# Fitting an antibody to a TfoX domain

The starting design was an antibody Fv sitting across two helices and an adjoining loop of a TfoX N-terminal domain-containing protein from Mobilicoccus.

Target: MDTHDLFDRMASELAASGVVEETVDGARTLQVDGIPFARLAEGGAQVLLPEGSPARDEALALPSVTGTSGDWVALTDRDVSAWPTLLEQALAGVRR

Starting design: VH: EVQLVESGGGLIQPGGSLRLSCAASGFTISDHFMSWVRQAPGKGLEWVSIISIGGKTRYADSVKGRFTISRDISKNTLYLQMNSLRAEDTAVYYCASKKGFTSFDYWGQGTLVTVSS VL: DIVMTQSPSSVSASVGDRVTITCRASQGVHNFFAWYQQKPGKAPRLLIYAITKLQSGVPSRFSGSGSGTDFTLTISSLQPEDFATYYCQQSFSYPFTFGPGTKVEIK

Predicted complex (target, then binder):
């Protein structure tokens, strides 16, 4: 699945949960209540996964991880099939 | 064939210590999340602790500060160091494993820990 | 902590019956949800993960459904080897938590 098609699908599926997509600094960004939780990047994504969450622990085990910055985890598109799960976890974490 | 074999259980007085071992075969433990799950006699399952593929550890609140999960990758063995044992720690302790984004698909047979005066 | 509840606490059924077990989470757990079977004196066995995905080697008479906070395990035609206790489990948030179990007894 194309990463842009995935973001299109996720933005549509999560809209009922209040998720809005905006382009921020050239990157497609998902946010809820004005809080960004996912960014599409060239060849990958950044996902907001707070310390202490199982999803962060699982994401950091993926071979596609390139690094972290605070609560953000950077991934290549090698593991795109995991992104829907990670995005749902990120959304749930923001809404806490 | 994947196999997990726990050992080190027994009878201990309150305040005592035990170390449980879980010897794994058929896979490399550093490729899996490794966990301890316990079951008090006649009761349900309770998650105790997990160590991630990258080595991060998490604990149930009831055991934090008393139990330490660890692994020796060269021996393909998971450990649970249990200190300051209490009667409520009496249970069968299971070793379990999972890959990321799945659930615990391999379990050992369990080892019984009894904490009583 | 996410509290998991199950109903019924026990059920007696005949071979060939359809058995339904429900699990409710105190908050949404998305697809971080599994069902386990445990026979007396044995370790738990994973049946279903990610709500609906059947674990390898598990008979197709087992199925899972649900979403959000409400989940169902169904045994379409109960067999004598299915007497056991069934546990649901969430892995969305630490601590991981299990339901209290549903005991299935064969008449």
């Amino acid at each position: 699945m194309d990463t842009h098609d995935l973001f299109d699908r996720m933005a549509s599926e999560l809209a009922a949960s209040g998720v809005v997509e905006e382009t921020v600094d050239g990157a497609r960004t998902l946010q809820v209540d004005g809080i960004p939780f996912a960014r599409l990047a060239e060849g990958g994504a950044q996902v907001l996964l707070p310390e202490g969450s199982p999803a962060r622990d699982e994401a950091l085990a993926l071979p596609s991880v390139t690094g972290t910055s605070g609560d953000w985890v950077a991934l290549t598109d090698r593991d795109v099939s995991a992104w829907p799960t990670l995005l749902e976890q990120a959304l749930a974490g923001v809404r806490r | 064939e994947v196999q997990l074999v726990e050992s080190g259980g027994g009878l201990i007085q309150p305040g005592g210590s035990l170390r449980l071992s879980c010897a794994a075969s058929g896979f490399t433990i550093s490729d899996h999340f490794m966990s301890w799950v316990r079951q008090a006699p006649g009761k349900g399952l309770e998650w105790v602790s997990i160590i991630s593929i990258g080595g991060k550890t998490r604990y149930a609140d009831s055991v934090k500060g008393r139990f330490t999960i660890s692994r020796d990758i060269s021996k393909n063995t998971l450990y649970l160091q249990m200190n300051s044992l209490r009667a409520e720690d009496t249970a069968v302790y299971y070793c379990a494993s999972k890959k990321g984004f799945t659930s615990f698909d391999y379990w050992g047979q369990g080892t019984l820990v009894t904490v009583s005066s | 902590d996410i509290v998991m509840t199950q109903s019924p606490s026990s059920v007696s059924a005949s071979v060939g019956d359809r058995v339904t077990i429900t699990c409710r989470a105190s908050q949404g757990v998305h697809n971080f949800f599994a069902w386990y079977q445990q026979k007396p004196g044995k370790a738990p066995r994973l049946l279903i993960y990610a709500i609906t995905k059947l674990q390898s080697g598990v008979p197709s008479r087992f199925s899972g459904s649900g979403s959000g906070t409400d989940f169902t395990l169904t045994i379409s035609s109960l067999q004598p080897e299915d007497f056991a206790t069934y546990y649901c489990q969430q892995s969305f948030s630490y601590p991981f938590t299990f339901g209290p179990g549903t005991k299935v007894e064969i008449k």

Every structure and binding effect here is a prediction model's informed guess, not a measurement. Numbering runs sequentially along each chain, without an antibody scheme.

Heavy-chain K56, R58 and K98 formed salt bridges with the target's E51, D57 and E58, respectively, while heavy-chain F101 lay against E58, T85 and L86. Light-chain aromatics covered the target around P54 and along the helix bearing Q89 and A92. Each step began from the best design so far, the parent.

## 1. Heavy-chain K56→W

The lysine, in CDR-H2, paired with target E51. Scoring K56→W suggested poorer binding, and the parent stayed. The variant could not be placed reliably, but a bulky, neutral ring plausibly suited these acidic surroundings less well.

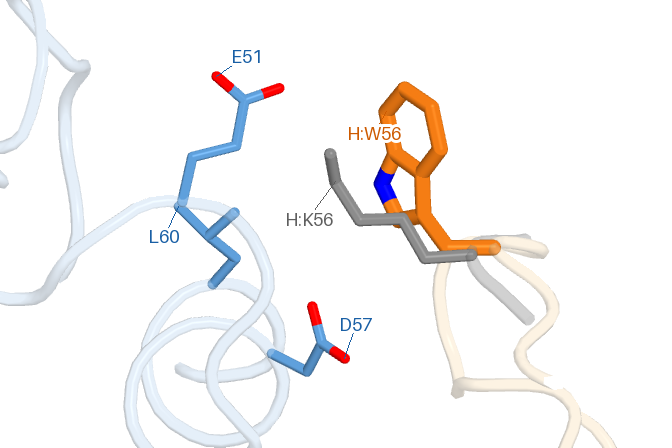
Heavy-chain K56→W near target E51, D57 and L60, with the old side chain gray, the new one orange and target residues blue. Each close-up shows one of several predicted models, with close polar atoms joined by dashes; the description keeps to bonds found in a majority of the models.

## 2. Light-chain H30→G

This CDR-L1 histidine rested on target A92. With H30→G introduced, the predicted verdict was improvement, and the mutation was kept. Glycine only grazed A92, but light-chain F92 gained contact with target G93. Removing the side chain may have let neighboring loops settle closer.

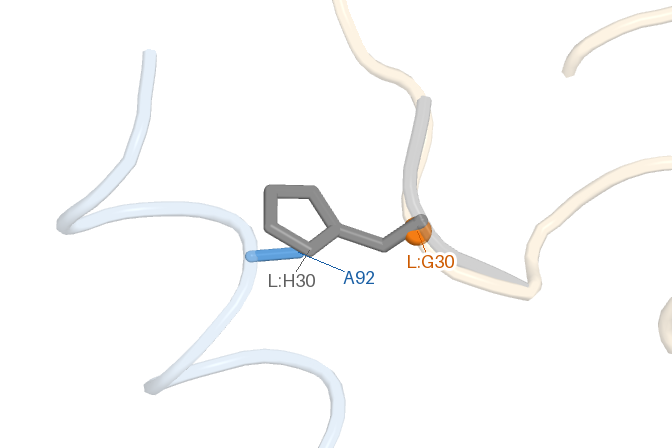
Light-chain H30→G beside target A92, with the old binder laid onto the new pose.

## 3. Heavy-chain K56→R

In the new parent, this lysine just brushed target D57. The K56→R variant's affinity was estimated to be far lower, and it was dropped. No dependable pose emerged to explain why. Since arginine kept the charge, size or shape may have mattered, as with tryptophan.

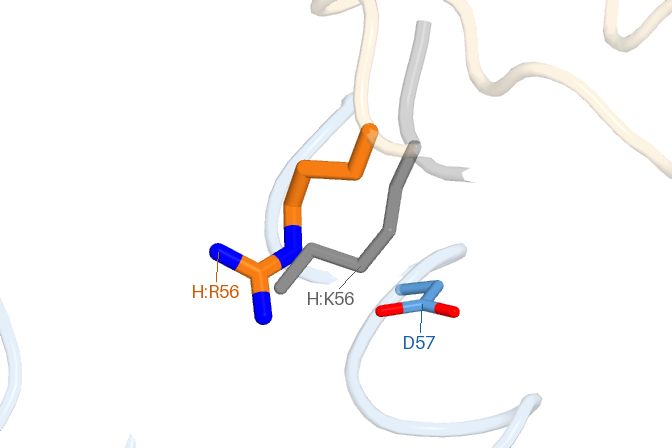
Heavy-chain K56→R beside target D57.

## 4. Light-chain Y94→V

The CDR-L3 tyrosine lay against target P54 and hydrogen-bonded to D57. Y94→V was expected to weaken the complex greatly, so tyrosine stayed. The variant's placement was uncertain, but valine lacks both a ring to cover proline and a hydroxyl to reach aspartate, a likely double cost.

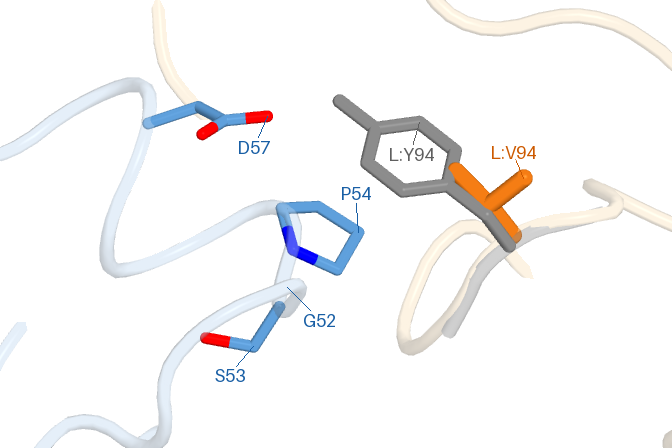
Light-chain Y94→V laid onto the earlier design's pose, near target G52, S53, P54 and D57.

## 5. Heavy-chain F101→M

This CDR-H3 phenylalanine nestled among target E58, T85 and L86, its backbone hydrogen-bonded to E58. The model suggested that F101→M left affinity about where it was, and the parent stayed. Methionine touched the same residues without the hydrogen bond, so hydrophobic bulk may have been the main requirement.

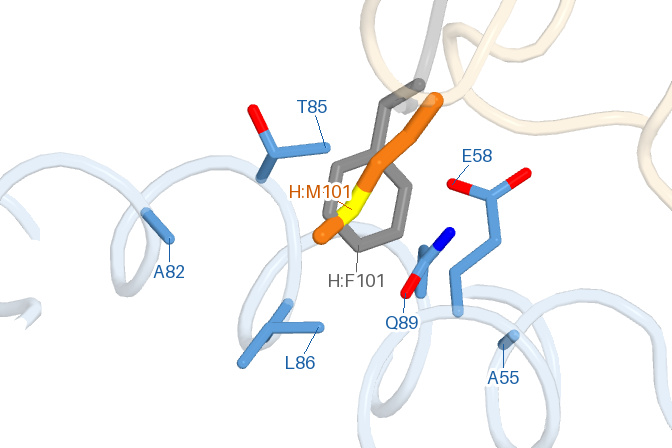
Heavy-chain F101→M among target E58, A82, T85 and L86.

## 6. Heavy-chain G100→P

The neighboring glycine scarcely reached target E58. When G100→P was introduced, the modelled complex was much tighter, and the variant became the parent.

Proline itself only skimmed target E58 and A61. Elsewhere, heavy-chain F101 reached target A82, light-chain F32 met E58, and the backbone of light-chain N31 hydrogen-bonded to Q89. Proline restricts backbone motion, so it probably held CDR-H3 in a shape that helped other residues fit.

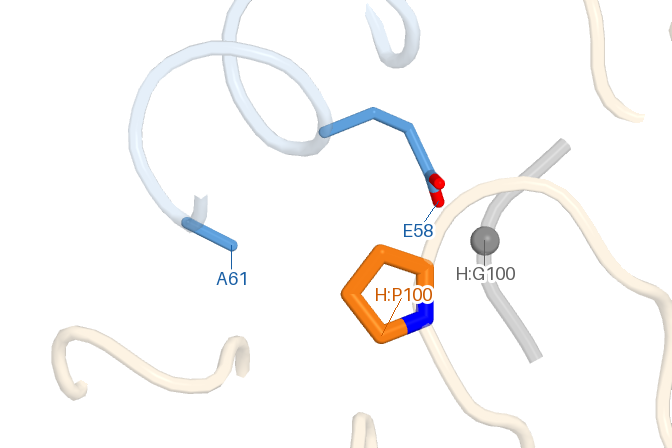
Heavy-chain G100→P near target E58 and A61.

## 7. Heavy-chain K56→R and F101→T, light-chain F92→L

Heavy-chain K56 now paired with target D57, and F101 contacted E58, L62, A82, T85 and L86. Light-chain F92 covered target A92 and G93. Scoring the mutations together suggested far poorer binding, and none was kept.

There was no trustworthy pose. K56→R had already fared badly alone, and the two smaller side chains may have given up hydrophobic contact, but their effects could not be separated.

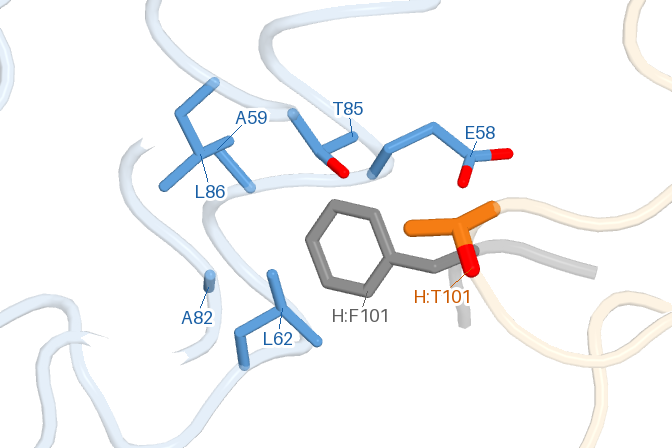
Heavy-chain F101→T among target E58, L62, A82, T85 and L86.

## 8. Light-chain F32→W

This phenylalanine spanned both target helices, touching P54, A55, E58, T85 and Q89. For F32→W, the computed verdict was impaired binding, and the parent stayed.

Tryptophan hydrogen-bonded to target Q89 but left P54, while light-chain N31 lost its bonds to E88 and Q89. The larger ring seemingly gained its bond by disturbing its neighbors.

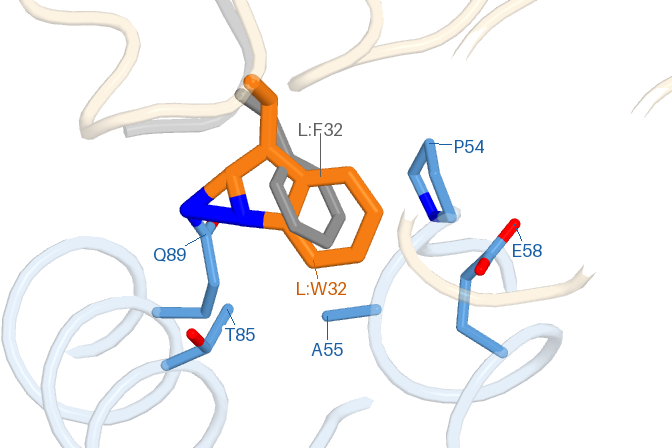
Light-chain F32→W among target P54, A55, E58, T85 and Q89.

## 9. Heavy-chain K98→Y, light-chain S91→R and S93→W

Heavy-chain K98 formed a salt bridge with target E58. Both light-chain serines lightly touched target P54, and S93 also brushed R96. The variant's affinity was estimated to be higher than the parent's, and all three mutations were carried forward.

Light-chain R91 took over the salt bridge to E58, while heavy-chain Y98 leaned on that glutamate and hydrogen-bonded to it. Light-chain W93 spread over target P50, G52, S53 and R96, and heavy-chain R58 gained bonds to E51. The gain plausibly came from covering more surface while keeping E58 paired, though no mutation could be credited alone.

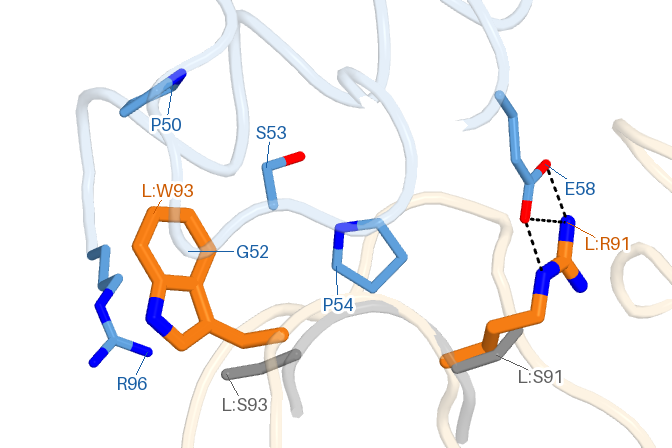
Light-chain S93→W and S91→R near target P50, G52, S53, P54, E58 and R96.

## 10. Light-chain W93→F

The new tryptophan stretched from the target's P50–S53 loop to R96. W93→F was expected to weaken the complex, so tryptophan stayed. Phenylalanine held only R96, and heavy-chain R58 lost its bonds to target E51. The larger ring system was apparently needed to reach the loop.

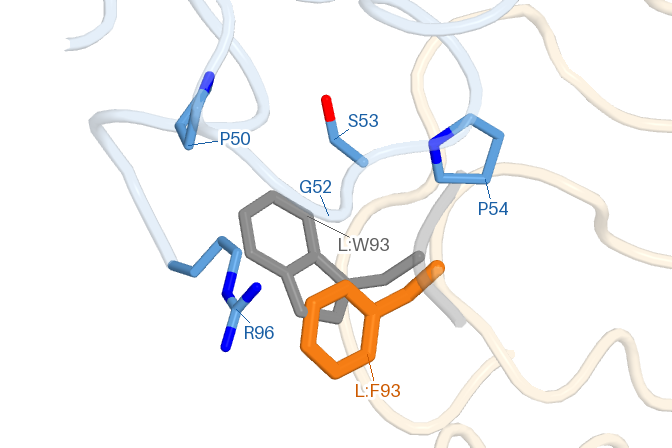
Light-chain W93→F near target P50, G52, S53 and R96.

## 11. Heavy-chain Y98→N, light-chain N31→H and Y94→M

Heavy-chain Y98 bonded to target E58 and light-chain N31 to Q89, while light-chain Y94 held G52, P54 and D57. The model suggested that these mutations left affinity far lower, and they were discarded.

H31 added a hydrogen bond to target E88, but N98 hardly reached E58 and M94 retained only P54. Losing the tyrosines probably outweighed the new bond, consistent with step 4.

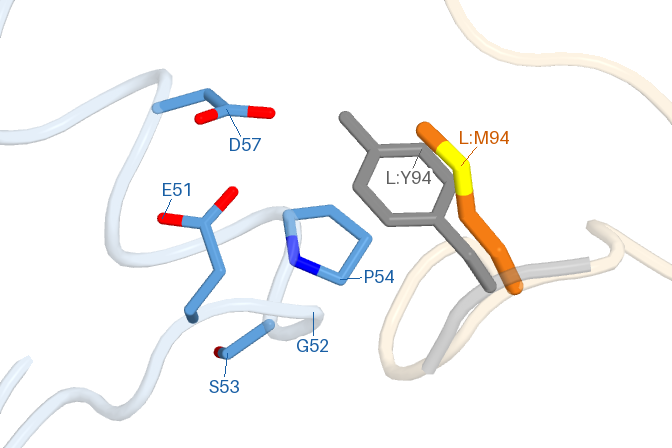
Light-chain Y94→M near target G52, P54 and D57.

## 12. Light-chain F32→K

The phenylalanine still lay against target P54, A55, E58, T85 and Q89. With F32→K, the predicted complex was much weaker, and the parent stayed.

Lysine traded that broad contact for a salt bridge with E58, and heavy-chain Y98 lost its hold there. Another positive charge likely offered little to a glutamate already paired with light-chain R91.

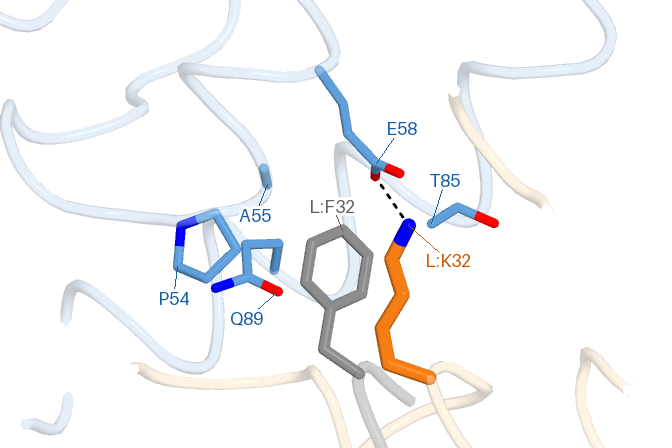
Light-chain F32→K among target P54, A55, E58, T85 and Q89.

## 13. Light-chain G30→H, F32→E and W93→S

G30 grazed target Q89 and A92, F32 bridged the helices, and W93 covered the loop and target R96. Scoring this combination suggested far poorer binding, and it was dropped.

H30 and E32 hydrogen-bonded to target E88 and Q89, respectively, but E32 sat near the similarly charged E58, and S93 merely brushed P54. Repulsion and lost aromatic contact could both have contributed.

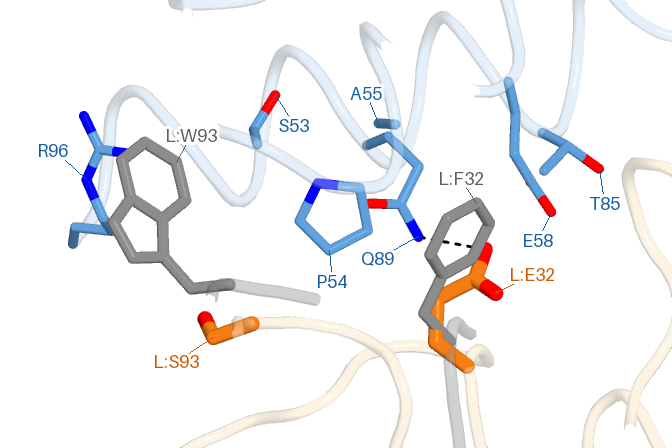
Light-chain F32→E and W93→S near target S53, P54, E58, Q89 and R96.

## 14. Heavy-chain R58→F

This arginine formed salt bridges with target E51 and D57 and hydrogen-bonded to the E51 backbone. The predicted verdict for R58→F was essentially no change, and the parent stayed.

Phenylalanine made only glancing contact with D57, so the contacts did not explain the tie. Perhaps those salt bridges barely repaid the cost of displacing water.

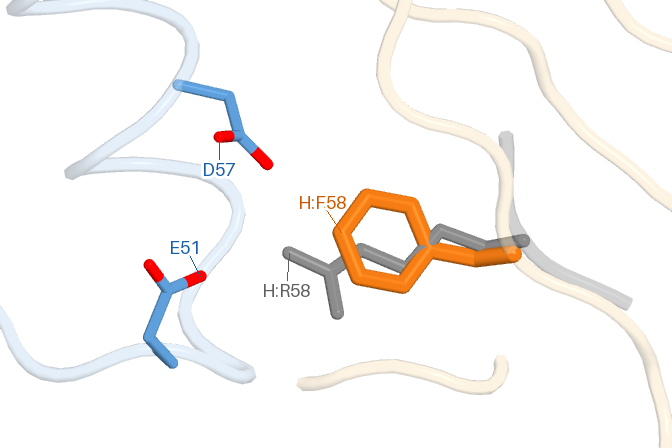
Heavy-chain R58→F beside target E51 and D57.

## 15. Heavy-chain Y98→M and P100→A, light-chain R91→K

All three original residues contacted target E58. The variant's affinity was estimated to be far below the parent's, and it was set aside.

K91 kept the salt bridge and A100 still touched E58, but M98 lost the hydrogen bond and most of its contact. That loss and a more flexible CDR-H3 were plausible causes, though neither was isolated.

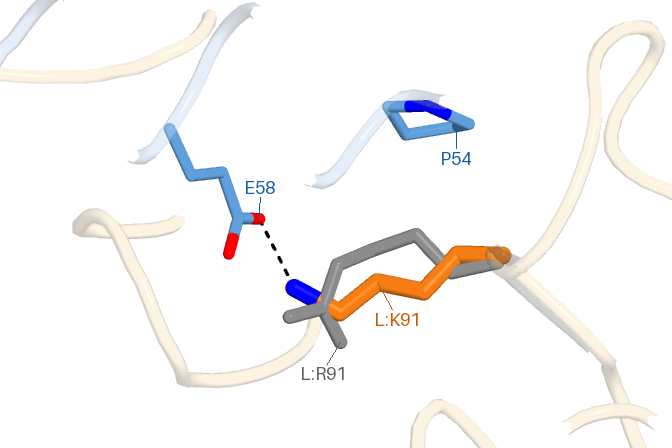
Light-chain R91→K near target P54 and E58.

## 16. Heavy-chain R58→Y, light-chain F32→E and W93→E

Heavy-chain R58 paired with target E51 and D57, while light-chain F32 and W93 covered the helices and loop. Together, the mutations were expected to weaken the complex, and the parent stayed.

Y58 hydrogen-bonded to target D57, but E32 again approached E58, E93 only skimmed P54 and R96, and heavy-chain Y98 let go of E58. Swapping aromatics for acids probably suited this acidic surface poorly.

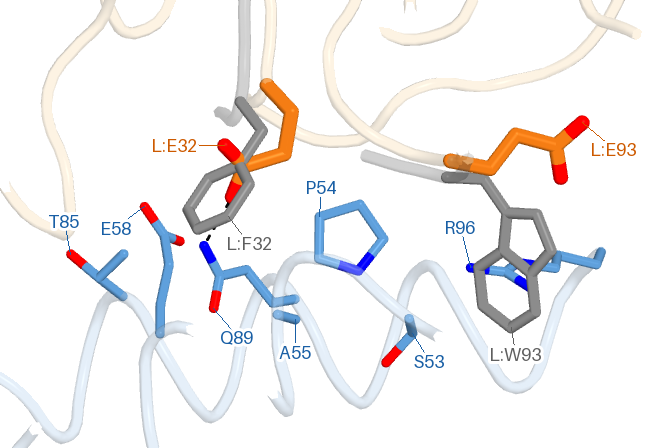
Light-chain F32→E and W93→E near target S53, P54, E58, Q89 and R96.

## The final design

The best design came from step 9 and was predicted to bind far better than the start. It carried heavy-chain K98→Y and G100→P with light-chain H30→G, S91→R and S93→W.

Final design: VH: EVQLVESGGGLIQPGGSLRLSCAASGFTISDHFMSWVRQAPGKGLEWVSIISIGGKTRYADSVKGRFTISRDISKNTLYLQMNSLRAEDTAVYYCASYKPFTSFDYWGQGTLVTVSS VL: DIVMTQSPSSVSASVGDRVTITCRASQGVGNFFAWYQQKPGKAPRLLIYAITKLQSGVPSRFSGSGSGTDFTLTISSLQPEDFATYYCQQRFWYPFTFGPGTKVEIK

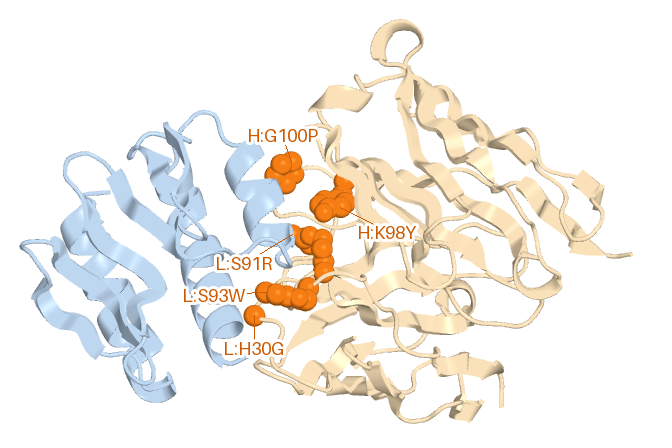
The whole final complex, with the target pale blue, the binder pale orange and side chains that differ from the start as orange spheres.

## What this target wants

The predictions favored light-chain aromatics matched to their sites: phenylalanine at 32 between the helices, tryptophan at 93 across the loop, and tyrosine at 94 to cover target P54 and bond to D57. Target E58 was best served by light-chain R91 supplying charge alongside a hydrogen bond from heavy-chain Y98. Loop shape seemed to matter too, with proline preferred at heavy-chain 100 and glycine at light-chain 30.

On the heavy chain, position 101 accepted either of two large hydrophobic side chains and 58 tolerated losing its salt bridges, while 56 did best as lysine. The predictions argued against enlarging that lysine, shrinking light-chain W93 or Y94, or putting extra bulk or either charge at light-chain 32. New polar bonds generally did not make up for lost aromatic contact.